# Mutating a minibinder against ribosomal protein bS6

The target was cyanobacterial bS6, a protein of the small ribosomal subunit. Its binding site comprised a β-sheet face, where nonpolar side chains lay among charged ones, and the adjoining loops.

Target sequence: MSNNYEMMYILRPDLSEEQVQEVSSKYKTMLQDSGASDLQVQVRGKRHLAYPIQNFNDGIYIQVNYKADGSQIKAVERDMRLGEMVIRYLTMKLDAEPIALEADAPPSEPAAPGA

Starting binder, a helical protein of 83 residues: SRRAAIQRRIDSLEFGLEIVAELKNPNITALEIQSAEFRFYFHIEPWKDDIKDEMKSYVKAHDYSGLDKYQKQLIKEDEKELQ

The two are predicted to dock like this:
Amino acid sequence: MSNNYEMMYILRPDLSEEQVQEVSSKYKTMLQDSGASDLQVQVRGKRHLAYPIQNFNDGIYIQVNYKADGSQIKAVERDMRLGEMVIRYLTMKLDAEPIALEADAPPSEPAAPGA
Amino acid sequence: SRRAAIQRRIDSLEFGLEIVAELKNPNITALEIQSAEFRFYFHIEPWKDDIKDEMKSYVKAHDYSGLDKYQKQLIKEDEKELQ
């Protein structure tokens, strides 16, 4: 069964454009190689952080949307956690809902990632 | 500096307003709502609990116009503090 996922992650602000491309391509490739499809990567840009993360006052936001069975998430997030370039990450399963309904359930709160 | 921290808070609130603008689109789909709310939760997670809880209450109530106004109020308060 294939589900929709959305991953947000923040990179250190001191990375070069080349480094940002390398990191984003790495995680795109990891997802593709493990069976994810329909990948869409958006580099949303450098943003100021209201509160510092790992003493950084800025971060480069990247969004990835993809379809997968979910087995890919642990390995990708482990790589992000063990590396030094991603300062924050979170993945959420999006419900597939092609039909308009009046159900307004709030989203599940994401699991607390390492900050 | 204190002024730099206040300005970063203003900039962060303005980013939150961008997400709320997506939620206020009358043609938004249920999937898009879920995505925008996820990104908003991701965005506010490091905020202080009282402000974060207030913002979450607007999201839970689907009161995006109220959330828009609340964030704009916080921006005005921060701008006054810079004076």
């Amino acid at each position: 069964m294939s589900n929709n996922y959305e991953m947000m992650y923040i990179l250190r602000p001191d990375l070069s454009e080349e480094q940002v491309q390398e990191v984003s391509s790495k995680y795109k490739t990891m997802l593709q190689d493990s069976g994810a499809s329909d990948l869409q990567v958006q580099v949303r840009g450098k943003r100021h952080l209201a509160y510092p993360i790992q003493n950084f006052n800025d971060g480069i936001y990247i969004q990835v949307n993809y379809k997968a069975d979910g087995s890919q998430i642990k390995a990708v997030e482990r790589d992000m956690r063990l590396g030094e370039m991603v300062i924050r990450y979170l993945t959420m399963k999006l419900d597939a809902e092609p039909i308009a309904l009046e159900a307004d359930a709030p989203p599940s709160e994401p699991a607390a990632p390492g900050a | 500096s204190r002024r730099a921290a206040i300005q970063r808070r203003i900039d962060s609130l303005e980013f939150g307003l961008e997400i709320v603008a997506e939620l206020k689109n009358p043609n938004i789909t249920a999937l898009e709502i879920q995505s925008a709310e996820f990104r908003f939760y991701f965005h506010i997670e490091p905020w202080k609990d009282d402000i974060k809880d207030e913002m979450k209450s607007y999201v839970k109530a689907h009161d995006y116009s109220g959330l828009d106004k609340y964030q704009k109020q916080l921006i005005k308060e921060d701008e006054k503090e810079l004076q």

All structures and outcomes described here were computed, and none was measured in an experiment.

## Round 1: F42R+K48E+H62F

F42R+K48E+H62F was predicted to impair binding severely. Binder Phe42 had rested on a sheet patch including target Met8, Ile10 and Leu90, and binder Lys48 on target Tyr51. The variant could not be placed reliably. Burying a charge beside target Arg88 was a plausible cause, though no mutation was tested alone.

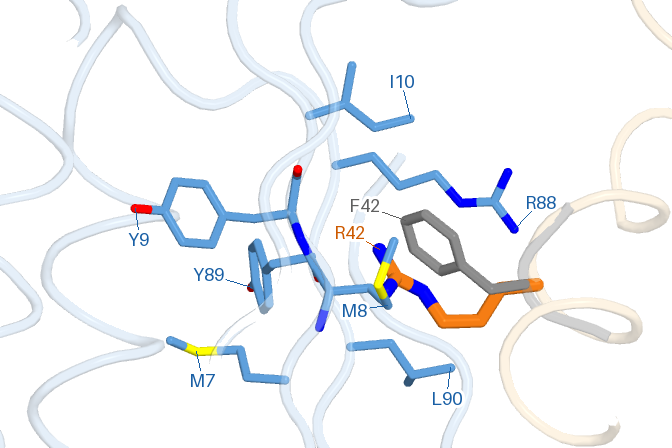
F42R overlaid on the earlier pose, with the old side chain gray, the new orange, and target residues including Met8, Ile10 and Leu90 blue. These views use one predicted model apiece and draw its polar contacts as dashes; the text goes by what most predictions agree on, which may be fewer bonds.

## Round 2: R8F+F38I+P46Q

Predicted affinity was far lower with R8F+F38I+P46Q. Binder Arg8 had touched target His48 and Asn57, while binder Phe38 covered target Met8, Leu90 and Met92. Isoleucine may have filled that surface poorly, but no dependable complex emerged to check this.

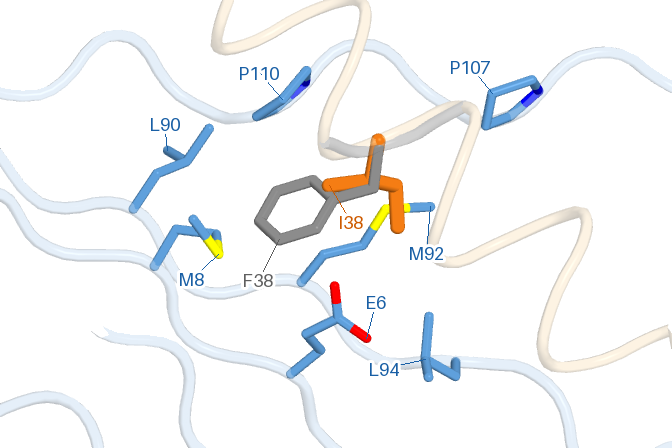
F38I overlaid on the earlier pose, near target Met8, Leu90 and Met92.

## Round 3: F15Y

F15Y was predicted to improve binding and became the running best. On the binder's first helix, Phe15 had contacted target Arg47 and Tyr61. Tyrosine kept only Arg47, and binder Glu18 lost its salt bridge to that residue. A hydroxyl may suit this polar edge, but the contacts did not explain the gain.

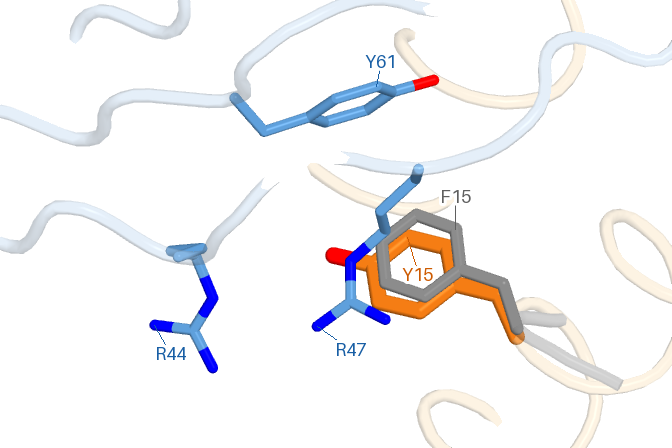
F15Y with target Arg44, Arg47 and Tyr61.

## Round 4: R8K+F42H+E45Y

With R8K+F42H+E45Y, predicted binding was greatly reduced. Binder Arg8 had met target His48, and binder Glu45 target Arg88. The new arrangement was uncertain, although polar histidine probably matched the nonpolar sheet less well than binder Phe42 had.

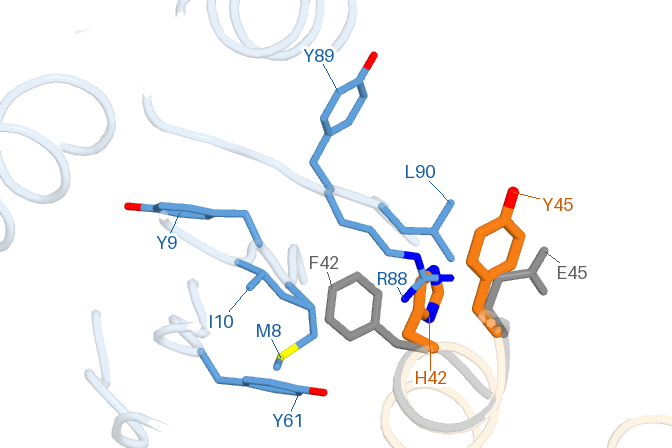
F42H and E45Y overlaid on the earlier pose, near target Ile10, Tyr61 and Arg88.

## Round 5: L31A+Q34M+F42M

L31A+Q34M+F42M was expected to hurt binding badly, and its placement was unreliable. Along the binder's second helix, it shortened a side chain touching target Leu94, removed an amide hydrogen-bonded to the target Asp95 backbone, and replaced the Phe42 ring with a flexible chain. Any of these could have mattered.

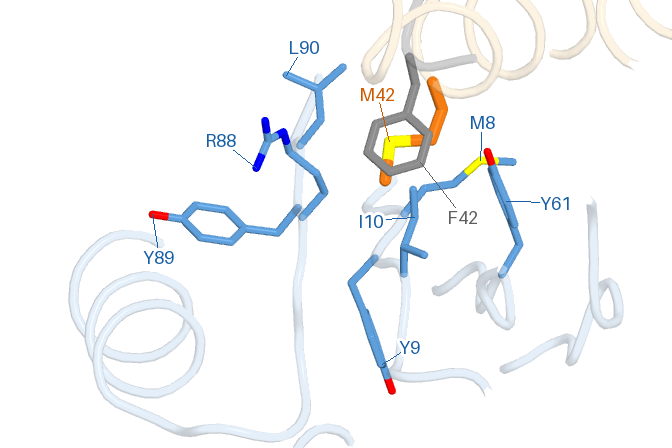
F42M with target Met8, Ile10 and Leu90.

## Round 6: Q34Y

Q34Y alone left predicted affinity much lower. Binder Gln34 had leaned on target Leu94 and hydrogen-bonded to the backbone of target Asp95. Tyrosine touched Asp95 but kept neither interaction, suggesting that bulk could not replace a well-placed amide.

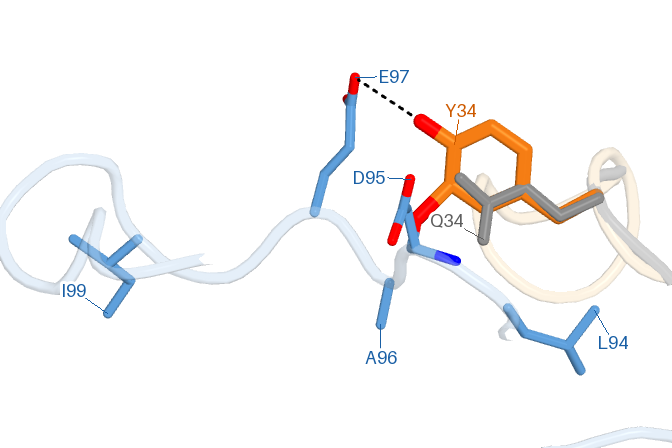
Q34Y with target Leu94, Asp95 and Ala96.

## Round 7: D11N+S12N+E18R

Predicted binding was sharply reduced by D11N+S12N+E18R. Binder Asp11 and Ser12 had adjoined target His48 and Ala50, while binder Glu18 only grazed target Arg47. Making the helix more positive near this basic stretch may have been unfavorable, but the modelled complex was too uncertain to tell.

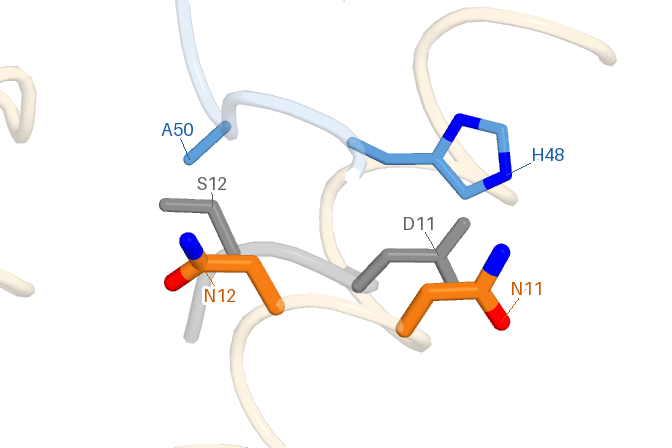
D11N and S12N with target His48 and Ala50.

## Round 8: E18M+S35A+I51K

E18M+S35A+I51K was predicted to impair binding greatly, and no trustworthy pose was found. Binder Ser35 lost the hydroxyl that had bonded to target Glu6. Binder Ile51, in the third helix, had no lasting target contact, so lysine there might instead have disturbed the fold.

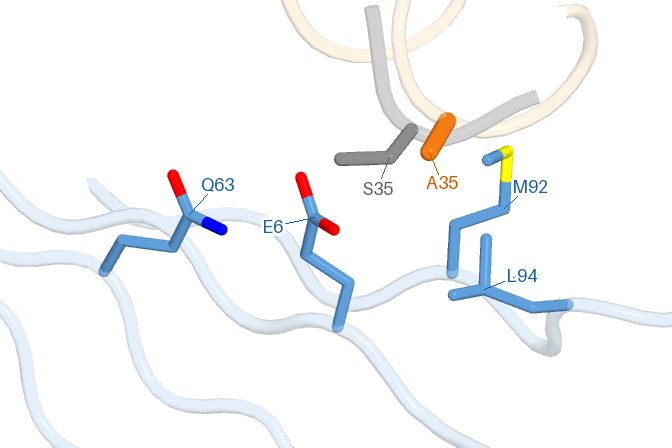
S35A with target Glu6, Gln63 and Met92.

## Round 9: D11H+W47Y

For D11H+W47Y, predicted affinity was far lower. Binder residue 11 still met target His48, and binder loop residue 47 still lay against target Ala50 and Tyr51. These unchanged partners left the loss unexplained, though tyrosine offers less surface than tryptophan.

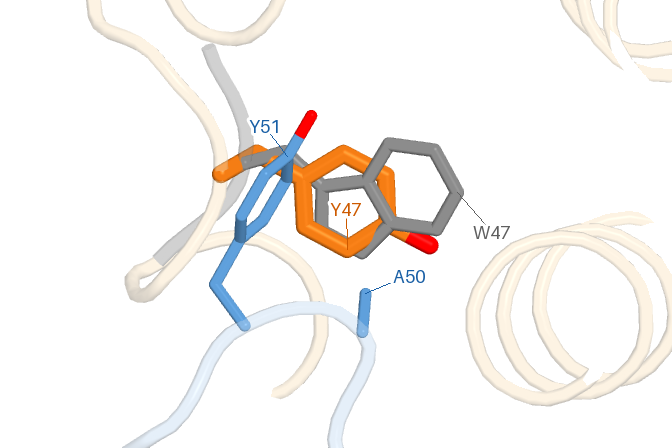
W47Y with target Ala50 and Tyr51.

## Round 10: R9W+A30R+Q34Y

R9W+A30R+Q34Y was expected to hurt binding considerably, and its geometry was unresolved. Binder Arg9 had contacted target Ala50, and binder Ala30 had brushed target Glu97. Q34Y, already damaging alone, may have sufficed.

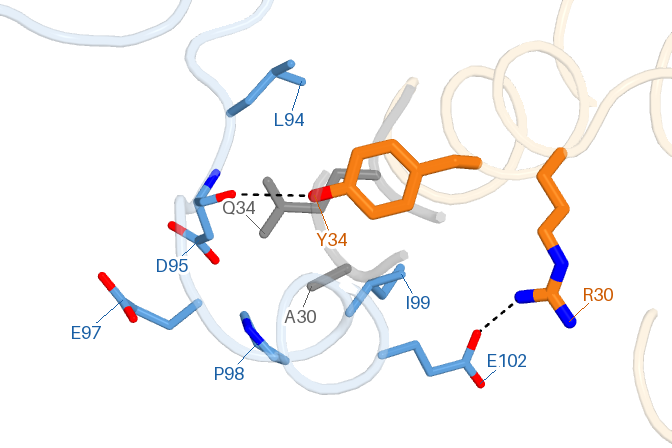
Q34Y and A30R with target Leu94, Asp95 and Glu97.

## Round 11: R8I+F38R+H43Y

Under R8I+F38R+H43Y, predicted binding was heavily reduced, with no credible placement. Binder Arg8 had reached target His48, whereas binder His43 scarcely met target Tyr61. Replacing binder Phe38 with a charged side chain probably suited its largely nonpolar patch poorly, but that effect was not isolated.

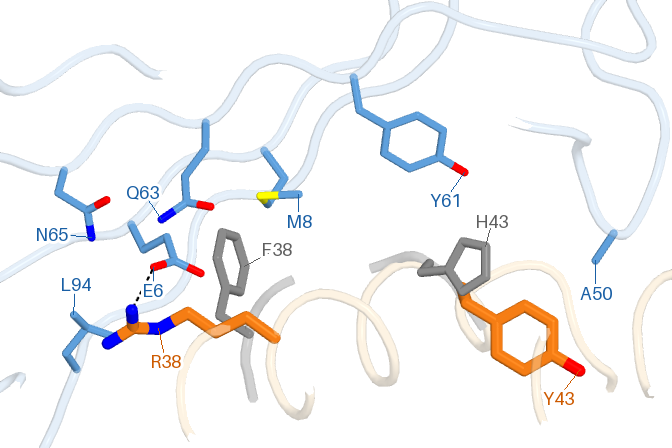
F38R and H43Y with target Glu6, Met8 and Tyr61.

## Round 12: L31R+Q71L

Predicted affinity was higher with L31R+Q71L, which joined F15Y in the running best. Binder residue 31 switched from target Leu94 to Asn4, a polar partner plausibly suited to arginine. Binder residue 71, in the fourth helix, made no persistent target contact before or after. Either mutation could have been responsible.

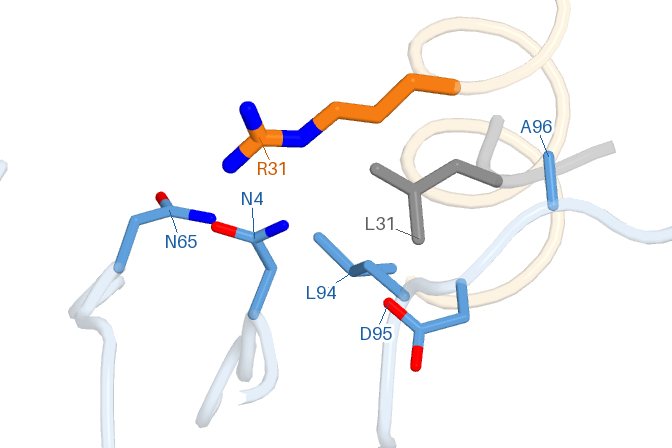
L31R with target Asn4, Leu94 and Asp95.

## Round 13: S12V+E45Y

S12V+E45Y was predicted to impair binding strongly. Binder Val12 extended serine's contact with target Ala50 to His48 and Leu49. However, binder Tyr45 lay against target Arg88 without glutamate's salt bridge, and binder Arg39 lost its bridge to target Glu6. The lost charge pairs may have outweighed the extra packing.

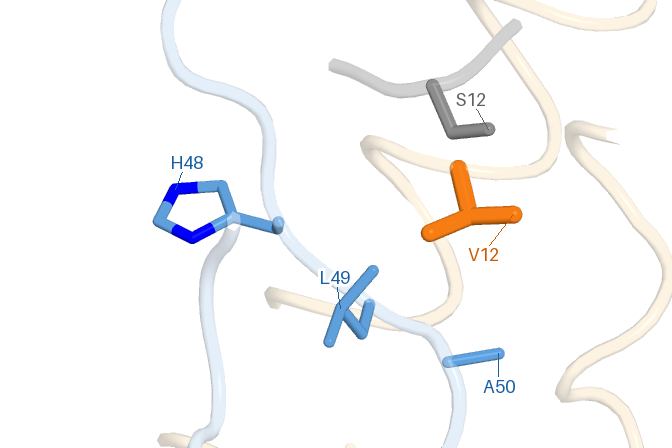
S12V with target His48, Leu49 and Ala50.

## Round 14: R39W

R39W gave a much lower predicted affinity. Tryptophan retained target Met8, added packing against target Arg44 and Tyr61, and removed a like charge near Arg44. It also forfeited the salt bridge to target Glu6, while binder Arg31 left target Asn4. Lost charge pairing or excess bulk could have been the cause.

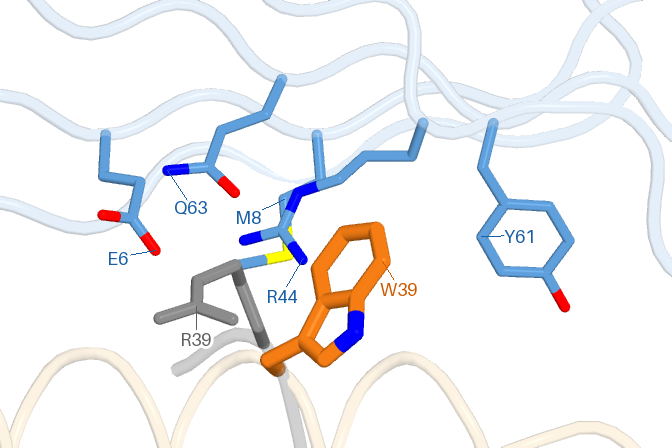
R39W with target Glu6, Met8, Arg44 and Tyr61.

## Round 15: L13A+P46D+S65D

L13A+P46D+S65D was expected to help binding and was carried forward. Binder Asp46 touched target Ile53, as proline had, while binder residues 13 and 65 had no stable target partners. Binder Arg31 traded target Asn4 for a hydrogen bond to the Asp95 backbone. Meanwhile, binder Gln34 lost a bond to the target Ala96 backbone, and binder Glu45 its packing against target Arg88. These mixed shifts did not clearly explain the gain.

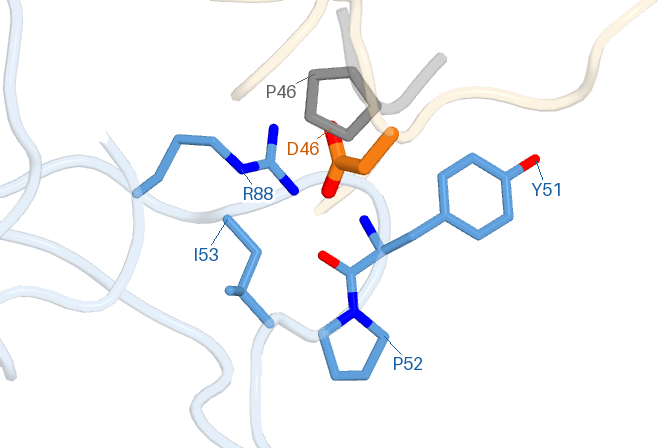
P46D with target Tyr51, Ile53 and Arg88.

## Round 16: R8Q+R9L

Predicted binding was greatly reduced with R8Q+R9L. Binder Gln8 kept target His48 and Asn57, and binder Leu9 reached target Tyr51 as well as Ala50. Binder Gln34 regained its bond to target Ala96, but binder Trp47 lost target Tyr51, and binder Arg31 its bond to target Asp95. Leucine may have competed with tryptophan for the same surface.

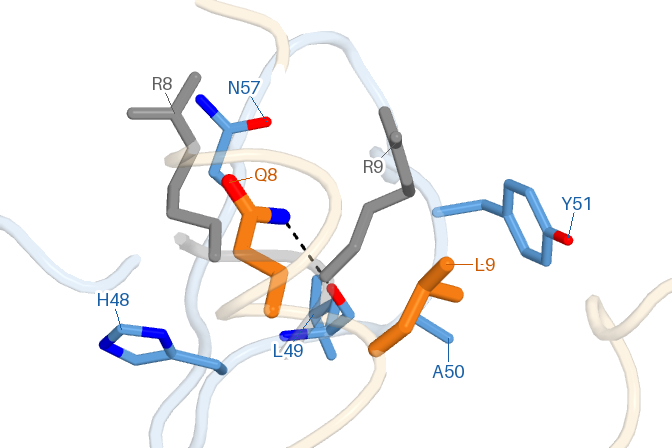
R8Q and R9L with target His48, Ala50, Tyr51 and Asn57.

## The design carrying L13A+F15Y+L31R+P46D+S65D+Q71L

The best design came from round 15, and its predicted affinity was far higher than that of the starting binder. Its interface was modelled with confidence.

Final sequence: SRRAAIQRRIDSAEYGLEIVAELKNPNITAREIQSAEFRFYFHIEDWKDDIKDEMKSYVKAHDYDGLDKYLKQLIKEDEKELQ

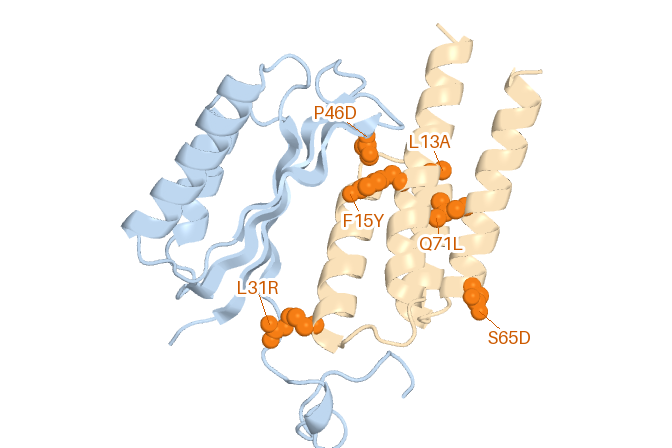
The whole complex, with the target pale blue, the binder pale orange and the mutated side chains as orange spheres.

## What the predictions favored

The binder's second helix carried the core of the interface. The predictions favored keeping Phe38 and Phe42 over the target's nonpolar sheet, although both were only ever replaced alongside other mutations. Around them, the preferred binder side chains were polar: Gln34 and Arg31 bonding to the target Asp95 backbone, Ser35 bonding to target Glu6, and glutamate at 45. Binder Arg39 was preferred to tryptophan, even though its salt bridge was absent from the final model.

Along target residues Arg47 to Tyr51, the predictions favored binder Tyr15, the only gain traced to a single mutation. The best design also retained its arginines at 8 and 9, small polar residues at 11 and 12, and Trp47.

The clearest mutations to avoid were Q34Y and R39W, which put aromatic bulk in place of polar interactions. Combinations that removed either central phenylalanine also fared poorly, and extra packing alone was no guarantee of better predicted binding.